Designing a small binder for a ribonuclease P protein

A surface crowded with lysine and arginine, with hydrocarbon side chains scattered among them, poses a problem of balance. A binder must accommodate the charges and cover the nonpolar patches, yet every polar group it buries has to give up water. The target here was the protein component of ribonuclease P from an unclassified Candidatus Peregrinibacteria bacterium, possibly a single domain of it. All structures and binding effects described below were predicted by computation, and none was measured.

The target sequence was: MLKKIHRLTTKEVKRVLGRNRQFATAFFLVKFLVNRQKFSRFSILVSAKLDNRATQRNLIRRRAYEAIRRNWDKLNSTTDAILIAKRQIIGISYAEIEKDILNLFDKLEKETGRKSEISNS

The starting binder, a helical protein of 65 residues, was: QMSLEERLEEFMDVFIDYLFNLPGNMKEIYARLMKRFGLSEKELDAMLDKALALQNGYDENFGAQ

Modelled complex:
């Protein structure tokens, strides 16, 4: 599971909603803003309209967060990003979600026009 | 009778629908939510806080390890 410090709080989500840039991937509408942190933060929103079963919505969130966590070293931007699941995500595999997350990381880098500084700790 | 959790889920569903259908127009989205749910600006802000907290609560259940 993605670390809590890499997940947006309610206050941070509202800040991004108030002023953001956006793009879409195959499975997400992405609303984002460059942040002043040394690392990116994410939130995953899933509507009950996609699936009225809470277990299925939670699975979508778990898979998206896991794909972000597993591929953290490929993330070259420092943004606050809200990922809003599209209907097309229903019934797809983890591998397809992961591929889309990698594409999403590339788009974040392209949209911000620079690579994040990755600090060795 | 609809529980608070069910009302928050309905609010979030409508909100997300507007985010897809009214991209880049948060003023219009908030106005539509206030009208549809009979909310003042203050009540809208509180409702959004609660709906987002519910989503975050689901995420915390994943991180219980």
């Amino acid at each position: 599971m993605l670390k809590k410090i890499h997940r947006l709080t309610t206050k941070e989500v509202k800040r991004v909603l108030g002023r953001n840039r956006q793009f879409a991937t195959a499975f997400f509408l992405v609303k984002f803003l460059v942040n002043r942190q040394k690392f990116s933060r994410f939130s995953i929103l899933v509507s009950a309209k996609l699936d009225n079963r809470a277990t299925q919505r939670n699975l979508i969130r778990r898979r998206a967060y896991e794909a972000i966590r597993r591929n953290w070293d490929k993330l070259n931007s420092t943004t606050d990003a809200i990922l809003i699941a599209k209907r097309q995500i229903i019934g797809i595999s983890y591998a397809e979600i992961e591929k889309d997350i990698l594409n999403l990381f590339d788009k974040l880098e392209k949209e911000t026009g620079r690579k994040s500084e990755i600090s060795n700790s | 009778q609809m529980s608070l959790e069910e009302r928050l889920e309905e609010f979030m569903d409508v909100f997300i629908d507007y985010l897809f259908n009214l991209p880049g127009n948060m003023k219009e989205i908030y106005a539509r939510l206030m009208k549809r749910f009979g909310l003042s600006e203050k009540e809208l802000d509180a409702m959004l806080d609660k709906a987002l907290a519910l989503q975050n609560g689901y995420d915390e259940n994943f991180g219980a390890q």

Its first and third helices made most of the contacts. Each round applied one or more swaps to the reference, meaning the best design so far, and was judged against it.

Round 1 made two swaps in the third helix, Gln55 to Phe and Tyr58 to Trp. Gln55 had rested on the target's Leu45 and hydrogen-bonded to its Arg61 and the backbone of its Val46, while Tyr58 had lain against the same arginine. Computed binding went down. Phe55 only grazed Val46, and Trp58 moved onto the target's Asn58. Losing the glutamine's hydrogen bonds was a plausible cause, although the swaps were not tested separately.

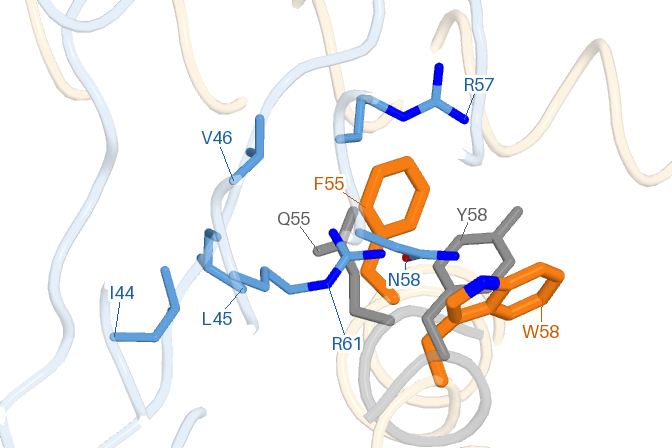
Gln55 to Phe and Tyr58 to Trp near the target's Leu45, Val46, Asn58 and Arg61, with old side chains gray, new ones orange and target residues blue. Only one of the repeated predictions is pictured each time, with dashes for its possible hydrogen bonds; only those that persist from model to model count as bonds in the text.

Round 2 changed Asp45 to Glu, lengthening a third-helix side chain that formed a salt bridge with the target's Lys14. The design ranked about level, so the reference stayed. Glutamate kept the bridge, suggesting that either length could reach the flexible lysine.

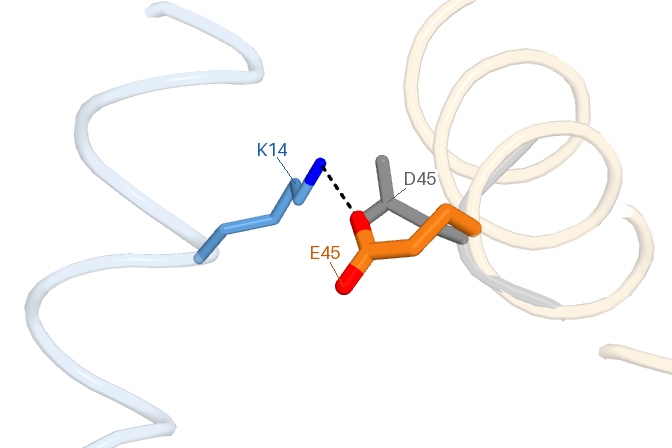
Asp45 to Glu beside the target's Lys14.

Round 3 combined Leu19 to Phe, in the first helix, with Tyr30 to Arg, in the second. Leu19 had touched the target's Leu17, Lys31 and Ile84, and Tyr30 had brushed that same Leu17. The modelled interface deteriorated sharply. Phe19 kept the leucine's partners, Arg30 found no lasting contact, and the binder's Asp45 lost its salt bridge. Extra bulk or an added positive charge could have been responsible.

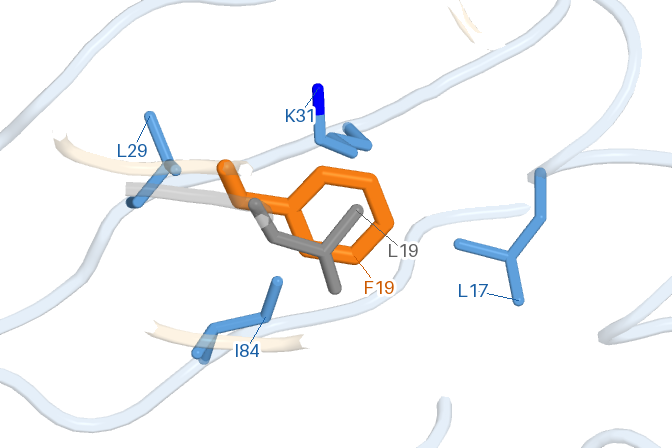
Leu19 to Phe among the target's Leu17, Leu29, Lys31 and Ile84.

In round 4 the swap was Leu52 to Ile, where the third helix lay against the target's Thr10, Val13 and Lys14. Computed binding hardly moved, and the swap was set aside. Isoleucine touched the same residues, so this patch apparently accepted either hydrocarbon shape.

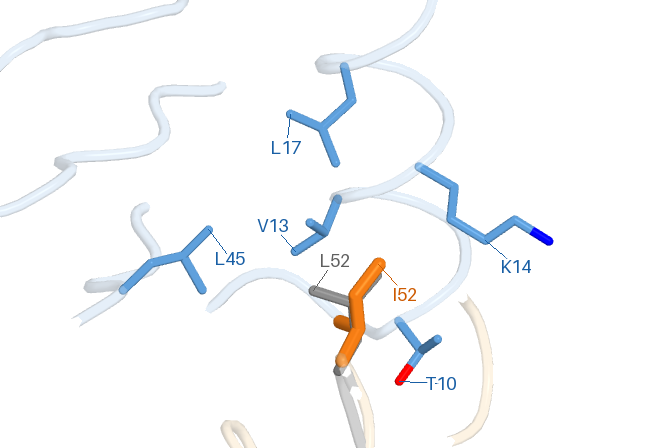
Leu52 to Ile facing the target's Thr10, Val13 and Lys14.

Round 5 changed Phe15 to Tyr, adding a hydroxyl to a first-helix ring that sat on the target's Leu17. This design ranked lower. The ring still met Leu17, but the binder's Gln55 slipped off the target's Leu45. The hydroxyl may have been poorly accommodated in nonpolar surroundings.

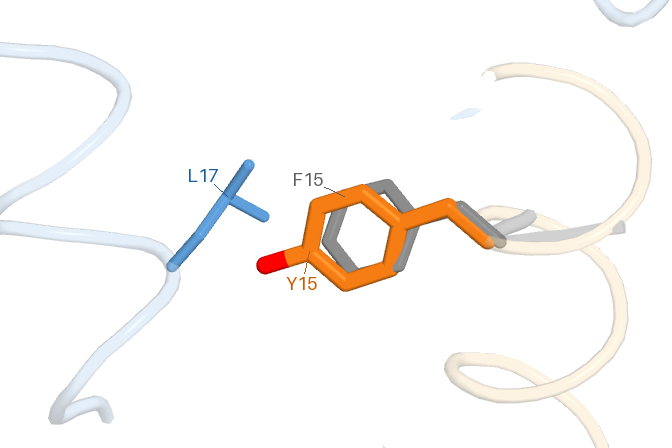
Phe15 to Tyr next to the target's Leu17.

Round 6 tried Asn61 to Glu, at a third-helix position with no regular partner on the target. The ranking was essentially unchanged. Glutamate found no partner either, so its charge was probably too remote to matter.

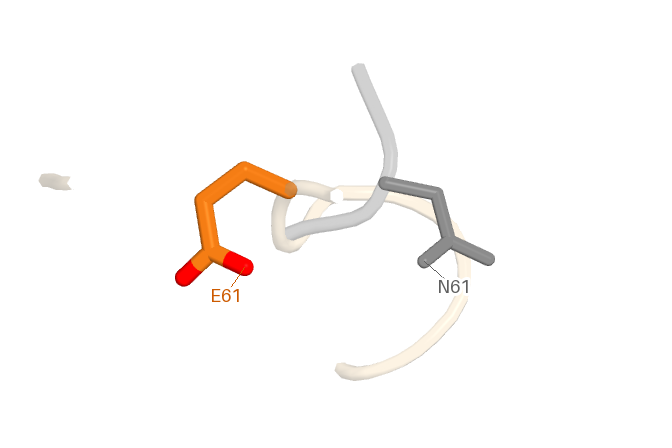
Asn61 to Glu, with no target residue near enough to draw.

Round 7 paired Asp49 to Thr with Leu52 to Ile. Asp49, in the third helix, had leaned on the target's Lys14 and formed a salt bridge with it, while Leu52 had covered the target's Thr10, Val13 and Lys14. Computed binding went up, and this design became the reference. Thr49 hydrogen-bonded to Lys14, and Ile52 kept Thr10 and Val13. Since Ile52 alone had been neutral, the gain probably came from threonine, by itself or in combination. With the binder's Asp45 already pairing with that lysine, a neutral partner may have been cheaper to bury than another carboxylate.

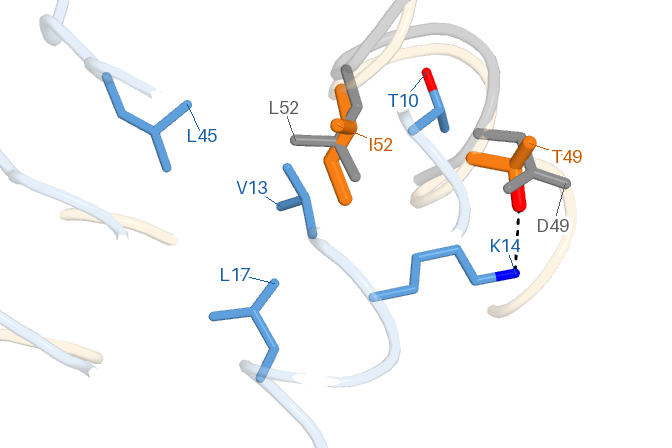
Asp49 to Thr and Leu52 to Ile near the target's Thr10, Val13 and Lys14.

Round 8 shortened Glu60 to Asp, near the end of the third helix, where the glutamate only skimmed the target's Lys4 and Arg7. The design ranked much the same and was not kept. Aspartate formed a salt bridge with Arg7, but such pairs at an interface's edge often gain little because water competes for both charges.

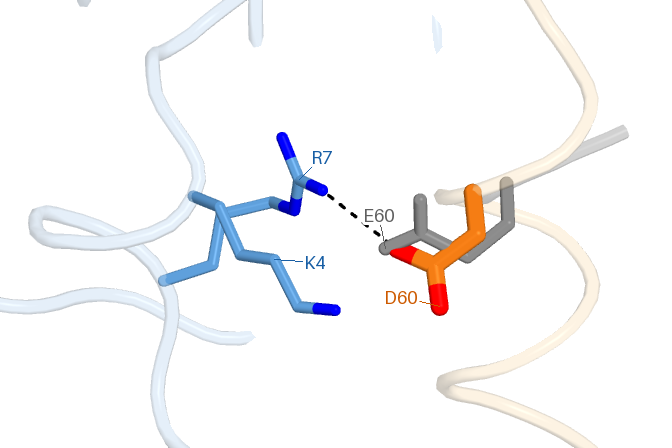
Glu60 to Asp near the target's Lys4 and Arg7.

Round 9 changed Leu48 to His, at a third-helix position that had no persistent target contact in the reference. Computed binding fell steeply. Histidine made only glancing contact with the target's Lys14 and Leu17, too little to explain the drop. Perhaps the leucine had supported the binder's own helix packing in a way that a polar ring could not.

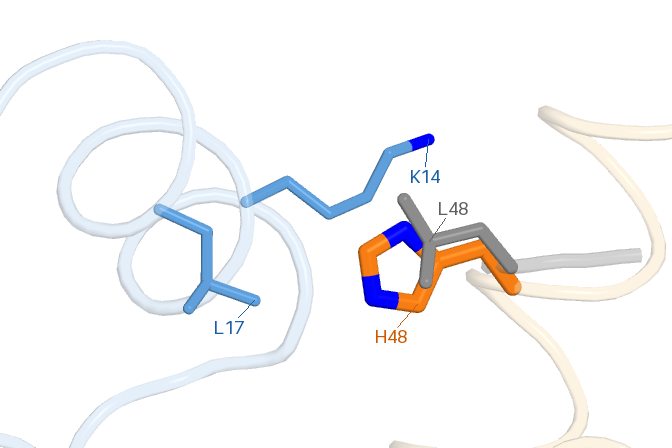
Leu48 to His near the target's Lys14 and Leu17.

In round 10 the swap was Asp59 to Pro, late in the third helix. The aspartate had touched and hydrogen-bonded to the target's Tyr65. The modelled interface neither improved nor deteriorated appreciably, and the reference stood. Proline nestled against the target's Met1, Arg61 and Tyr65, so added packing may have offset the lost bond.

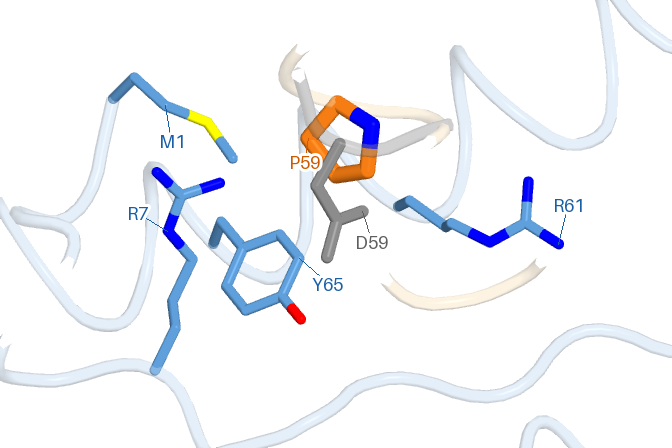
Asp59 to Pro among the target's Met1, Arg61 and Tyr65.

Round 11 changed Phe15 to Val, removing the ring that lay on the target's Leu17. Computed binding held roughly steady, and phenylalanine stayed. Valine fell out of contact, but the binder's Leu19 and Met26 closed onto Leu17. Taken with round 5, this suggested that staying nonpolar mattered more here than having a ring.

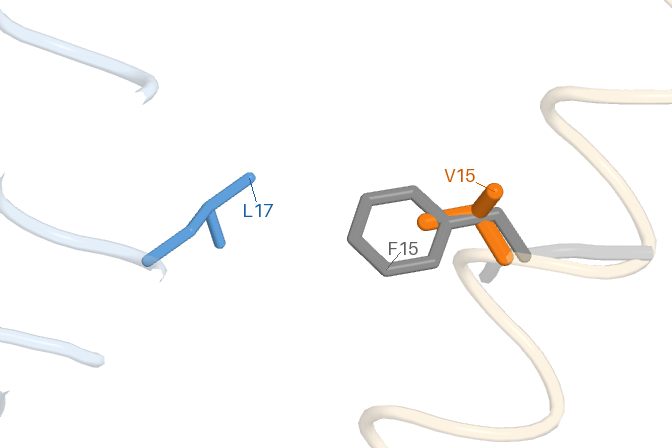
Phe15 to Val next to the target's Leu17.

Round 12 tested Gln55 to Arg, replacing the amide that lay on the target's Leu45 and hydrogen-bonded to its Val46 backbone and Arg61. The design ranked far lower. Arginine kept the backbone bond but put a positive charge close to Arg61, probably turning attraction into repulsion. Glutamine can both donate and accept hydrogen bonds, which neither arginine nor phenylalanine could reproduce.

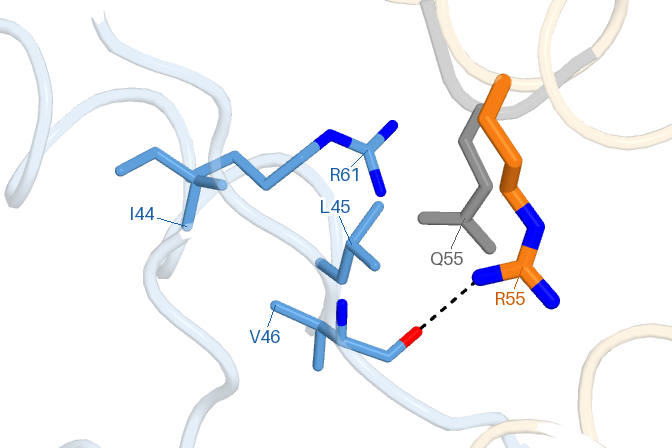
Gln55 to Arg near the target's Leu45, Val46 and Arg61.

Round 13 joined Phe20 to Trp with Glu60 to Arg. Phe20, in the first helix, had covered the target's Leu29, Ile84 and Lys86, while Glu60 had lightly touched its Lys4 and Arg7. Computed binding went down by a wide margin. Trp20 kept the same partners, whereas Arg60 brought like charge up to Lys4 and Arg7. Repulsion was a likely contributor, though the larger ring could also have interfered, since the binder's Ile16 lost hold of the target's Ile84.

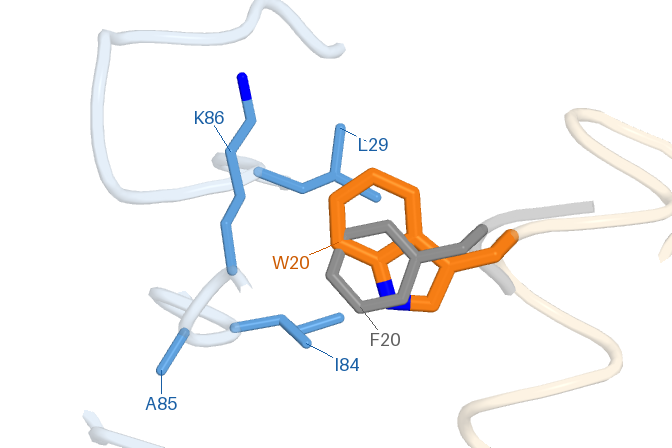
Phe20 to Trp beside the target's Leu29, Ile84 and Lys86.

Round 14 combined Phe15 to Tyr with Phe20 to Leu. The old rings had rested, respectively, on the target's Leu17 and on its Leu29, Ile84 and Lys86. The modelled interface deteriorated. Tyr15 still met Leu17, while Leu20 no longer reached Lys86. Tyrosine had already lowered the ranking alone, so the leucine was not necessarily to blame.

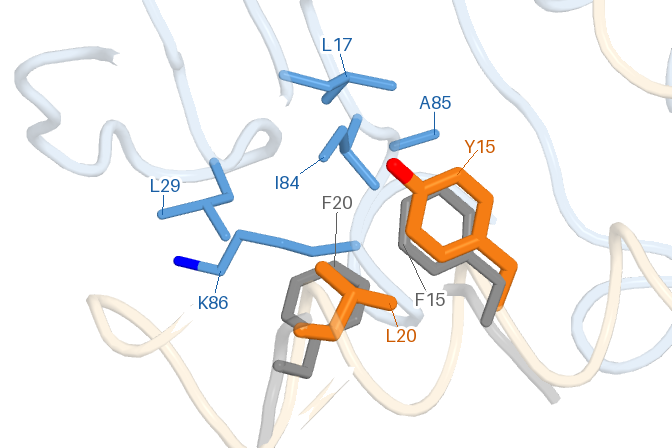
Phe15 to Tyr and Phe20 to Leu near the target's Leu17, Leu29, Ile84 and Lys86.

Round 15 changed Asn56 to Leu, replacing a third-helix amide that hydrogen-bonded to the target's Thr10. The modelled interface improved, making this the new reference. Leucine spread across the target's Thr9, Thr10 and Val13. Threonine carries a methyl as well as a hydroxyl, and covering these methyls and the valine was probably worth more than the hydrogen bond.

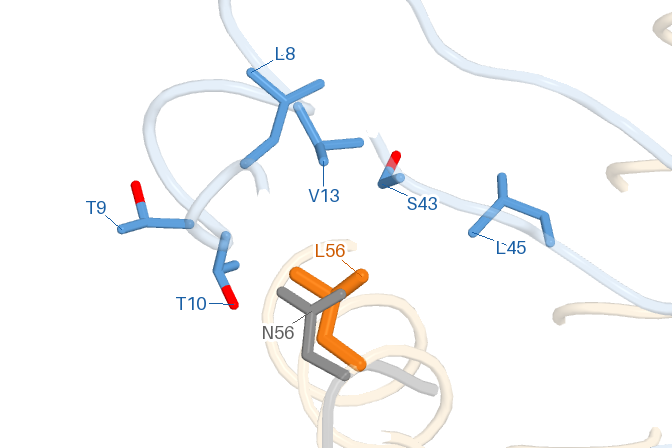
Asn56 to Leu against the target's Thr9, Thr10 and Val13.

Round 16 lengthened Asp17 to Glu, where the first helix touched the target's Lys49 and formed a salt bridge with it. Computed binding showed no real change, so aspartate remained. Glutamate preserved the bridge, and charge again seemed more important than length.

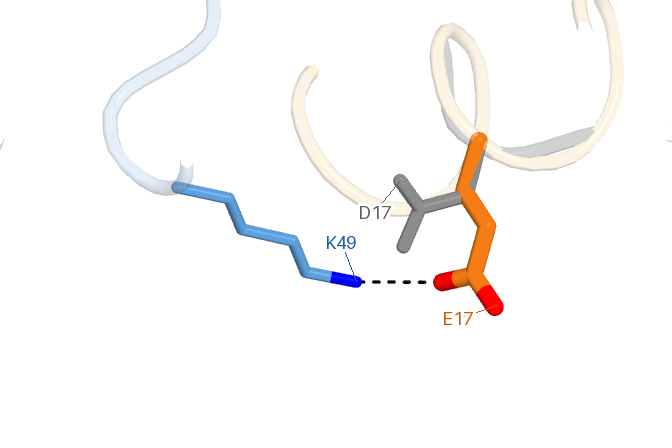
Asp17 to Glu beside the target's Lys49.

Round 17 tried Ala46 to Arg, at a third-helix position that did not engage the target. The design ranked alongside the reference and did not replace it. Arginine made no stable contact either, suggesting that positive charge was tolerable away from the target.

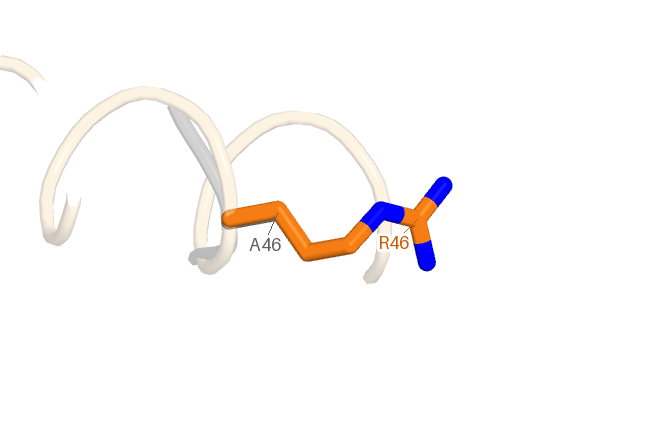
Ala46 to Arg, with no target residue close enough to show.

The best design was therefore that of round 15, carrying Asp49 to Thr, Leu52 to Ile and Asn56 to Leu. It ranked far higher than the starting binder, and its interface was predicted with confidence.

Its sequence was: QMSLEERLEEFMDVFIDYLFNLPGNMKEIYARLMKRFGLSEKELDAMLTKAIALQLGYDENFGAQ

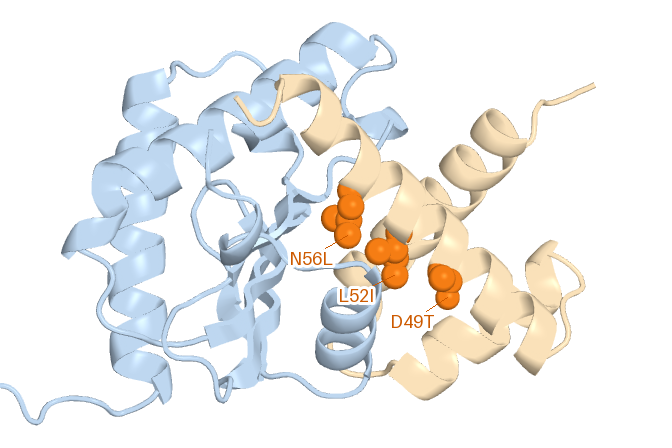
The whole final complex, with the target pale blue, the binder pale orange and side chains that differ from the start as orange spheres.

For this target, the predictions favored hydrocarbon side chains at binder positions 52 and 56, over the target's Thr9, Thr10 and Val13. They favored neutral hydrogen bonders at position 49, where threonine met the target's Lys14, and at 55, where glutamine linked the target's Val46 backbone and Arg61. Nonpolar residues at binder positions 15, 16, 19 and 20 covered the region around the target's Leu17, Leu29 and Ile84. Acids at binder positions 9, 17, 45 and 60 paired with the target's Arg57, Lys49, Lys14 and Arg7, respectively, and their length mattered little where it was varied. The binder's Asp13 and Phe62 also contributed contacts but were never swapped.

The predictions argued against placing arginine beside the target's positive residues, and against tyrosine at binder position 15 or histidine at 48. Larger rings at 19, 20 and 58 appeared only in paired swaps that ranked lower, so they remained suspect without being individually implicated.